A binder for this site had to cover aromatic and aliphatic side chains displayed on helices while also accommodating the charged groups beside them. Burying nonpolar surface is generally favorable, but burying a charge without a partner is costly. The target was an RNA polymerase sigma-70 domain-containing protein from Phyllobacteriaceae, possibly just one domain of it, and the binder was a nanobody.

Target sequence: MEHLNPEFTVAEHWAHLWEWFWELSAARSQGFSGPNPISYSEIADWAELTGNLIRRVEIAIIRKMDAAFLSANAVEQAEAAERAKQKKD

Starting nanobody: QVQLVESGGGLVQAGGSLRLSCAASGRTGGIFEMGWFRQAPGKEREFVAAILWSDGSTYYADSVKGRFTISRDNAKNTVYLQMNSLKPEDTAVYYCAAVRVTADSSYLSEDNIYWGQGTQVTVSS

Backbone model:
Amino acid sequence: MEHLNPEFTVAEHWAHLWEWFWELSAARSQGFSGPNPISYSEIADWAELTGNLIRRVEIAIIRKMDAAFLSANAVEQAEAAERAKQKKD
Amino acid sequence: QVQLVESGGGLVQAGGSLRLSCAASGRTGGIFEMGWFRQAPGKEREFVAAILWSDGSTYYADSVKGRFTISRDNAKNTVYLQMNSLKPEDTAVYYCAAVRVTADSSYLSEDNIYWGQGTQVTVSS
Repeated sequence: MEHLNPEFTVAEHWAHLWEWFWELSAARSQGFSGPNPISYSEIADWAELTGNLIRRVEIAIIRKMDAAFLSANAVEQAEAAERAKQKKD
Repeated sequence: QVQLVESGGGLVQAGGSLRLSCAASGRTGGIFEMGWFRQAPGKEREFVAAILWSDGSTYYADSVKGRFTISRDNAKNTVYLQMNSLKPEDTAVYYCAAVRVTADSSYLSEDNIYWGQGTQVTVSS
């Protein structure tokens, strides 16, 4: 069944893009040292398997969210390591 | 855990301006997004503005675009909302929100989202 969607704007879809990001993030591949970036192929597989229609602008936003997530993860890992060093002697 | 403290709310005449602040403290290193939501009596909490921490990209609800500006001060772990050309429709409790990653999990839950207690903004005609 094909259905015409209402006009989409980034602001109106912010909560929706959050849900999508968290679904993708939960299933992302993991490297030896931590999470890998969400790949275009992972986004494509997710969209196909879930039946979600994702647009170019939404993919760009997801990738910005992913960059922010990976940056924050690196900071947290460094700070957690520093806390471990400051354990009582 | 993160604590968020909002300030800057108050009573202002229509057409006026206010600047809200939200300071984050505690384990702030894993924050990747901060933003503002608002809730008027009897209405659902709605998105106002957000800023991504890594590159400063900003996003706004259509109802505030061009009038409100979100910004940040990374050194103070603080986000601001400059509200110009205020309308009575902007009257609400404004909540700061932050989303934080943890070292142990990429799992999204309410434990990753922190909310402030809110600050009242009242715009009179």

Residues are numbered sequentially along each chain, not by an antibody convention. All structures were modeled, and every statement about binding is a prediction from the modeled interface score, not a measurement. Each round made one or more replacements in the reference, the best design up to that point.

Round 1 made the replacement F32L in CDR1, and predicted binding was reduced. The binder's Phe32 had rested against target Trp18, Phe21, Ala68 and Phe69. Leucine, shorter and branched, may have filled this hydrophobic patch less well, but the variant could not be placed reliably, so its contacts were unknown.

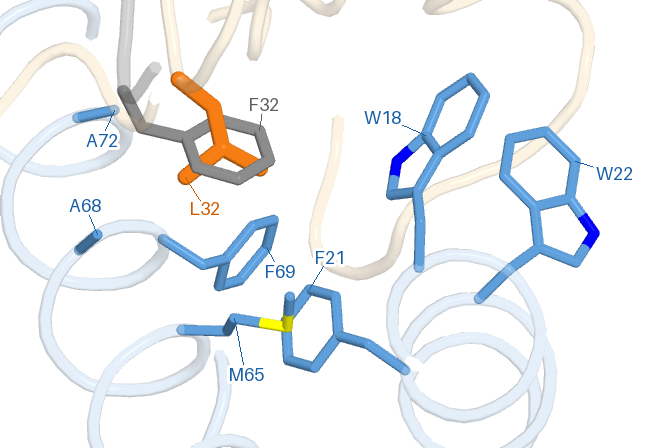
F32L is shown beside target Trp18, Phe21, Ala68 and Phe69, with the old side chain gray, the new one orange and target residues blue. In every panel, a dashed line is a polar contact in that particular model; some don't hold up in repeat predictions, and the text doesn't count them.

Round 2 tried F32M at the same position, and predicted affinity increased. Methionine met the same target residues as phenylalanine, so the contacts alone did not explain the gain. Its flexible, unbranched chain may have fitted among the aromatic rings better than either a rigid ring or leucine's fork. This design became the reference.

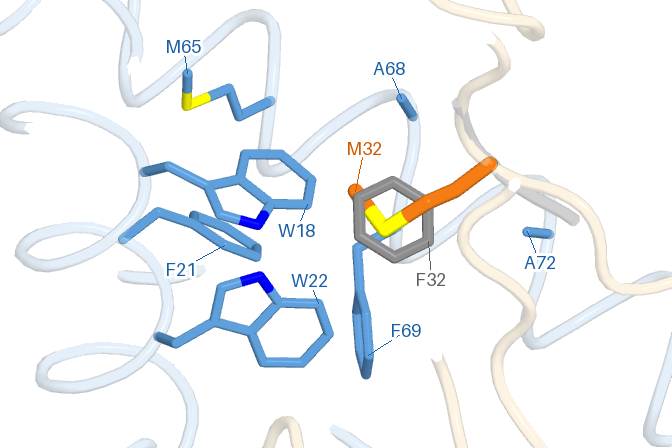
F32M is shown with target Trp18, Phe21, Ala68 and Phe69.

With I31T in round 3, predicted binding was greatly reduced. The binder's Ile31 had only grazed target Ala72, and the threonine variant had no dependable pose. So slight a contact could hardly account for the loss; isoleucine may instead have supported the shape of CDR1.

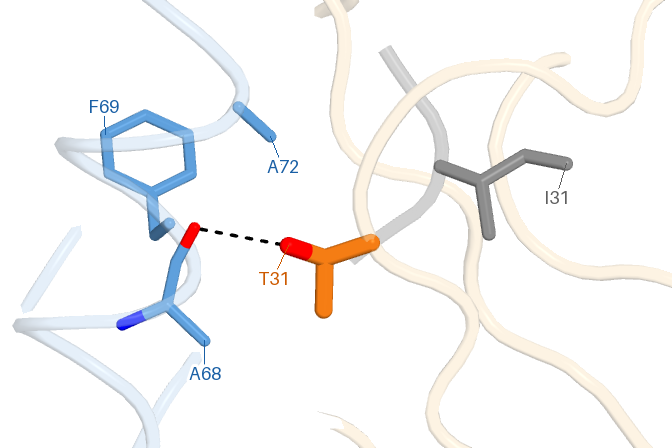
I31T is shown near target Ala68, Phe69 and Ala72.

Round 4 combined G29S, Y107H and L108P and was inferior by the score. In CDR1, Ser29 gained a hydrogen bond to target Glu76 and contact with Glu79. In CDR3, His107 lost the tyrosine's contact with target Ala26, while Pro108 still lay against Trp22. The new hydrogen bond was not enough, though no single replacement could be blamed.

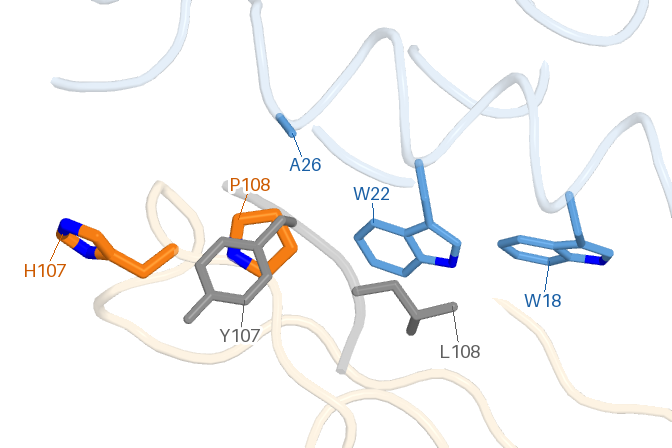
L108P and Y107H are shown with target Trp18, Trp22 and Ala26.

E33F, in round 5, left predicted binding essentially unchanged, and the reference stood. The binder's Glu33 had hydrogen-bonded to target Trp14 and lain against both Trp14 and Trp18, whereas phenylalanine touched only Trp18. Removing a charge from nonpolar surroundings may have roughly offset the lost interactions.

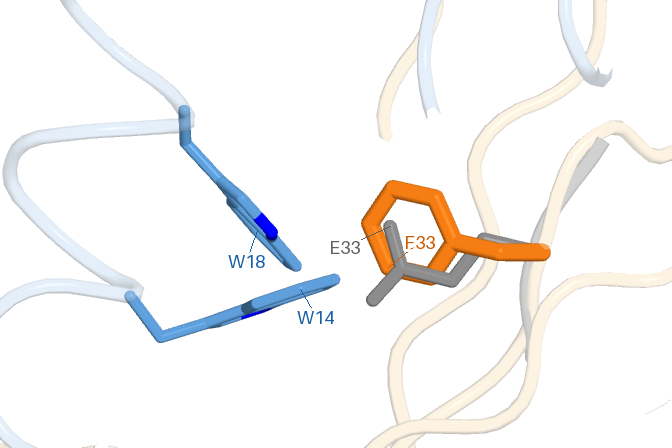
E33F is shown with target Trp14 and Trp18.

Round 6 introduced S54T in CDR2, and predicted affinity decreased. Threonine sat against target Ala68 as serine had. Elsewhere, the binder's Leu108 gained contact with target Trp18, and its Ala103 parted from target Gln77. The extra methyl group may have shifted a close fit, although the contacts gave no clear cause.

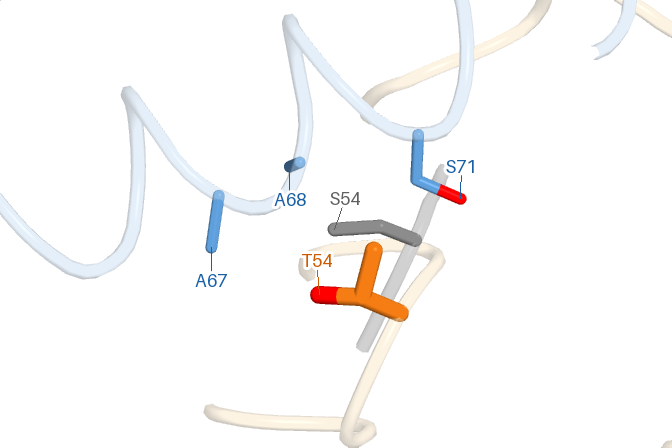
S54T is shown near target Ala67, Ala68 and Ser71.

The S106V variant of round 7 was about level with the reference by the score and was not kept. In CDR3, Ser106 had brushed target Ser25, Gln30 and Phe69; valine brushed only Ser25. The binder also gained contact with target Val10 and lost it with Gln77. Position 106 apparently contributed little at this stage.

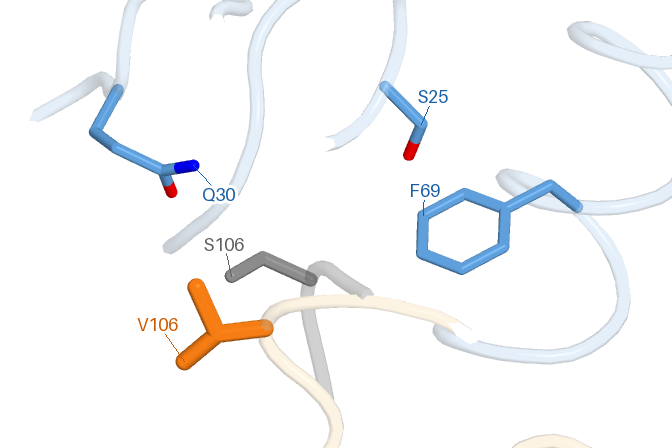
S106V is shown with target Ser25, Gln30 and Phe69.

Round 8 made G30Y, I31E and Y107Q together, and the variant was predicted to bind much more weakly. Previously, the binder's Gly30 and Ile31 had lain lightly against the target helix near Ala72, and its Tyr107 against Ala26. No trustworthy pose emerged. Added bulk and a negative charge near target Glu76 were plausible, but unseparated, causes.

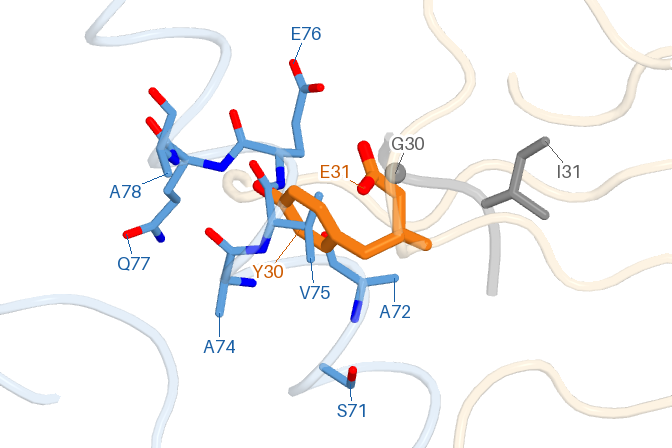
G30Y and I31E are shown near target Ala72, Val75 and Glu76, with the variant laid onto the earlier design's pose.

In round 9, G29W, R100K and T102L sharply decreased predicted affinity. Where glycine had made only glancing contact, Trp29 lay against target Glu76, Glu79 and Arg83 and hydrogen-bonded to Glu76. In CDR3, Lys100 kept arginine's salt bridge to that glutamate, and Leu102 scarcely reached the target. The binder's Ala103 exchanged its contact with target Gln77 for a backbone hydrogen bond to Glu76. These contacts did not explain the loss.

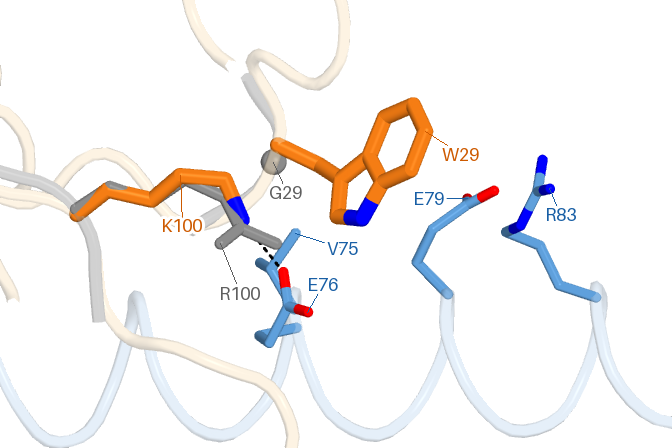
G29W and R100K are shown with target Glu76, Glu79 and Arg83.

Round 10 brought Y59F, V99K and L108W, which together reduced predicted binding. In CDR2, Phe59 kept the tyrosine's contacts with target Trp14 and Ile61. In CDR3, Lys99 put a charged side chain where valine had met target Trp18, and Trp108 lost leucine's hold on Trp22. Contacts with target Ala26 and Gln77 also disappeared. The CDR3 replacements were the likelier culprits.

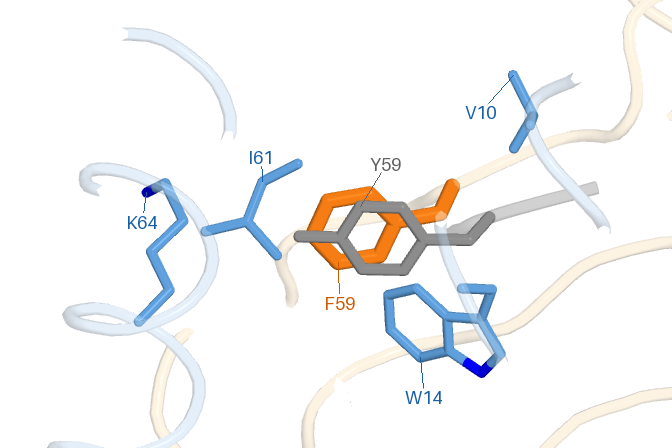
Y59F is shown with target Trp14, Ile61 and Lys64.

G29D was tested alone in round 11 and was far inferior by the score. The binder's Gly29 had lain near target Glu76 and Glu79, which could repel an aspartate, although the variant's pose was too uncertain to show this. Because the serine and tryptophan variants had also lost ground, glycine's small size or backbone freedom may have mattered too.

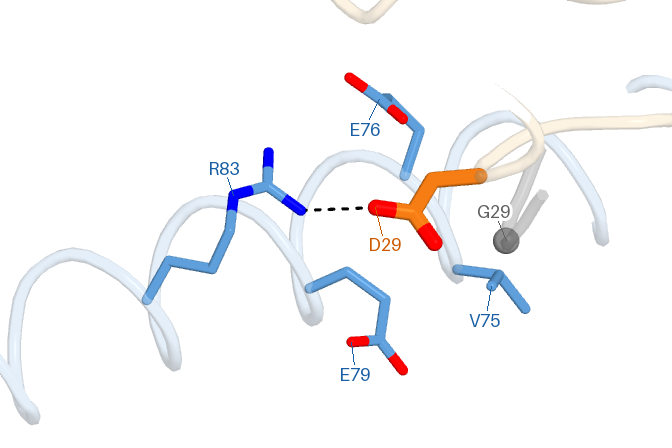
G29D is shown near target Val75, Glu76, Glu79 and Arg83.

Round 12 made E33I, and predicted affinity increased greatly. Isoleucine gave up glutamate's hydrogen bond to target Trp14 but stayed against both Trp14 and Trp18. The binder's Leu108 also reached target Trp18, and its Ser106 formed a hydrogen bond to target Gln30. Isoleucine probably succeeded by removing the charge while, unlike phenylalanine, fitting both rings. This design became the reference.

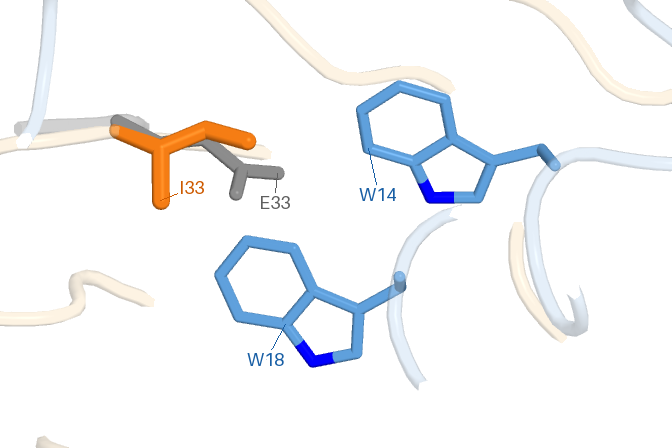
E33I is shown with target Trp14 and Trp18.

Round 13 combined M32F, I33L and I113Y, and predicted binding fell steeply. The binder's Met32 had by now extended to target Trp22 and Met65; phenylalanine lost these and Trp18 while gaining Ala72. Leu33 lost target Trp14. In CDR3, Tyr113 reached target Trp18 and Trp22, where isoleucine had made no lasting contact. Poorer packing in CDR1 probably outweighed that addition.

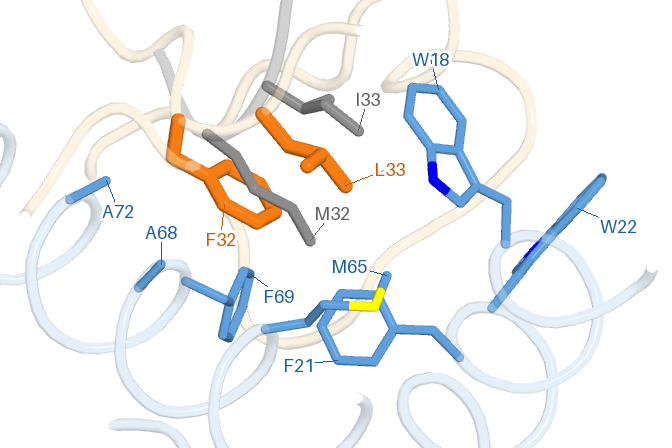
M32F and I33L are shown with target Trp18, Phe21, Trp22 and Phe69.

M32P, D55Y and L108W, in round 14, gave a design predicted to bind far more weakly. The pose shifted. Pro32 touched only target Ala68, Phe69 and Ala72, and Tyr55 in CDR2 lacked aspartate's salt bridge to target Lys64. Trp108 left target Trp18 and Trp22 for a surface that included Arg28, Pro35 and Phe69. These new contacts apparently could not make up for those abandoned.

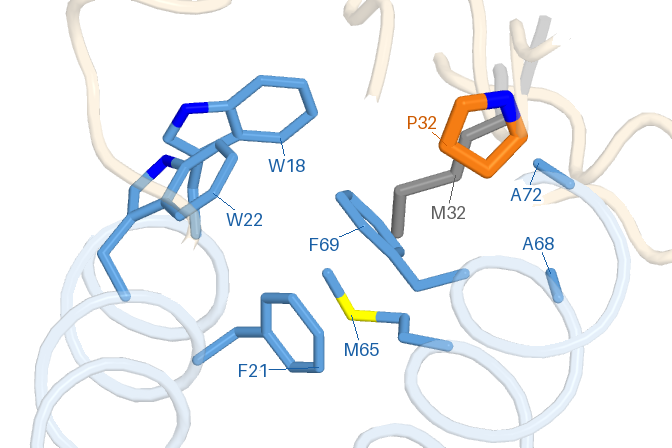
M32P is shown with target Trp18, Phe21, Ala68 and Phe69.

Round 15 isolated D55Y, and predicted affinity decreased. Tyrosine lay against target Ala67 and Ala68, but the salt bridge to Lys64 was gone. The binder's Ser57 also lost its hydrogen bond to that lysine, and its Ser54 lost contact with Ala68. An aromatic ring seemed a poor exchange for this polar network.

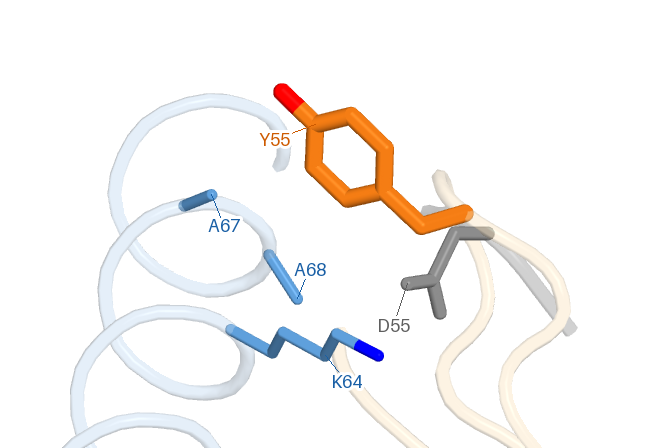
D55Y is shown with target Lys64, Ala67 and Ala68.

The round 16 design, carrying R27D, M32W and L108M, was much inferior by the score. Trp32 kept methionine's contacts and added a hydrogen bond to the backbone of target Met65. However, Asp27 in CDR1 lost arginine's contact with target Arg83, despite now being opposite in charge. Met108 lost target Trp18, and the binder's Ser106 lost its hydrogen bonds to target Ser25 and Gln30. The responsibility could not be apportioned.

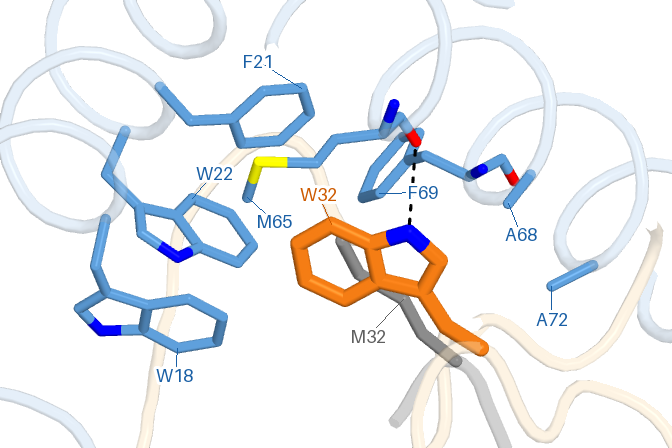
M32W is shown with target Trp18, Phe21, Trp22, Met65 and Phe69.

Round 17 introduced G30R, I31N and I33Y, and predicted binding was strongly reduced. Arg30 formed salt bridges with target Glu76 and Glu79, Asn31 had no persistent contact, and Tyr33 added target Met65 to the two tryptophans. Yet the pose moved, separating the binder's Met32 from target Trp22 and its Arg27 from target Arg83. Complementary charges may have been of little use once the surrounding fit was disturbed.

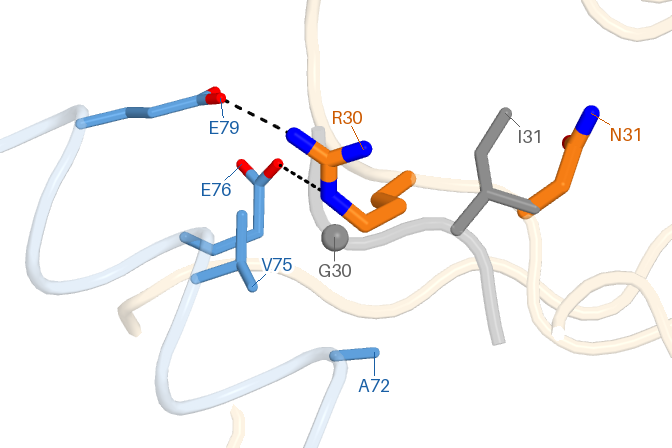
G30R and I31N are shown with target Ala72, Val75, Glu76 and Glu79.

With R100Y in round 18, predicted affinity dropped markedly. The binder's Arg100 had paired with target Glu76, despite the like charge of nearby Arg83, whereas tyrosine found no stable partner. The binder's Arg27 took over the salt bridge, but its Met32 lost target Trp18 and Trp22. Arg100 therefore seemed to help hold the hydrophobic contacts in register.

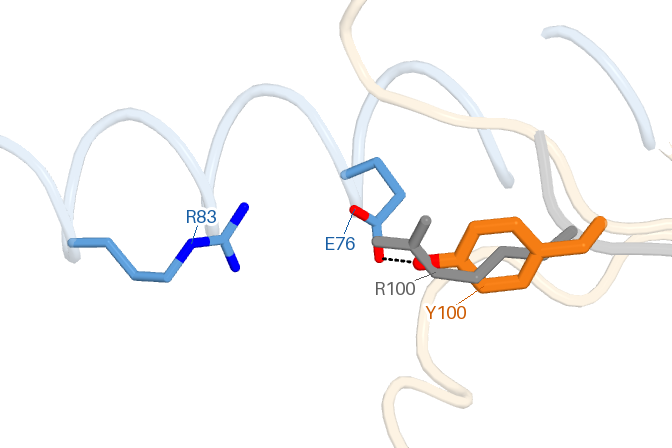
R100Y is shown with target Glu76 and Arg83.

Round 19 combined Y59F, Y107M and I113Y, and the design was predicted to bind more tightly. Phe59 preserved the contacts with target Trp14 and Ile61. Met107 settled against target Ala26, which tyrosine had only skimmed in the reference, and Tyr113 added a hydrogen bond to target Trp18. Both CDR3 changes plausibly helped, but none of the three replacements was tested alone. All were carried forward.

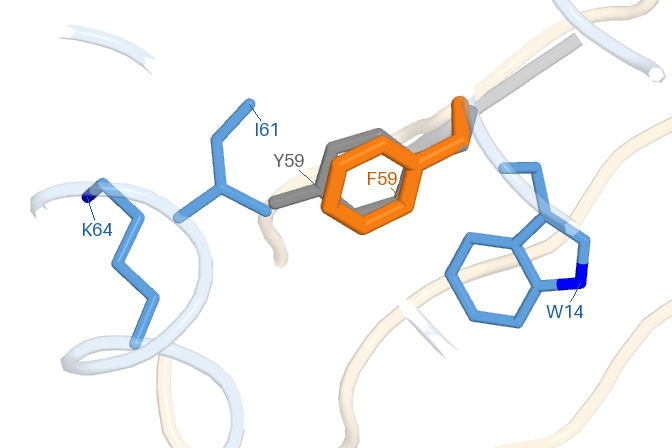
Y59F is shown with target Trp14, Ile61 and Lys64.

That design, containing F32M, E33I, Y59F, Y107M and I113Y, was the best overall. It was far superior to the start by the score, and its interface was modeled with confidence.

Final nanobody: QVQLVESGGGLVQAGGSLRLSCAASGRTGGIMIMGWFRQAPGKEREFVAAILWSDGSTFYADSVKGRFTISRDNAKNTVYLQMNSLKPEDTAVYYCAAVRVTADSSMLSEDNYYWGQGTQVTVSS

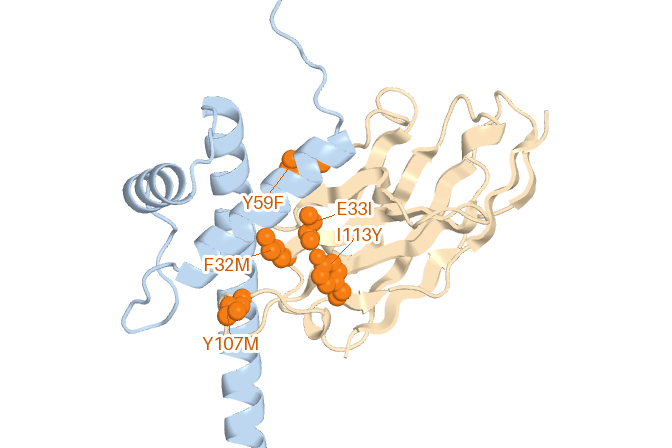
The whole final complex is shown with the target pale blue, the binder pale orange and the side chains that differ from the start as orange spheres.

The predictions favored closely fitted nonpolar side chains over the target's aromatic center: flexible methionine at binder position 32 against Trp18, Phe21, Trp22 and Phe69, and isoleucine at 33 against Trp14 and Trp18. Around these, the best model had binder Phe59 on target Trp14 and Ile61, Val99 and Leu108 on the tryptophans, Met107 on Ala26, and Tyr113 hydrogen-bonded to Trp18, although their separate contributions were unresolved. At the margins, the predictions favored salt bridges from binder Asp55 to target Lys64 and from binder Arg100 to target Glu76.

They also favored leaving binder Gly29, Gly30, Ile31 and Ser54 alone. They disfavored an acid at binder position 29, near the target's glutamates, and aromatic rings in place of either salt bridge. Designs with tryptophan at 108 also fared poorly, though always with other replacements. Added bulk or hydrogen bonds did not reliably improve predicted binding, and the designs that advanced all kept their packing against the target's aromatic rings.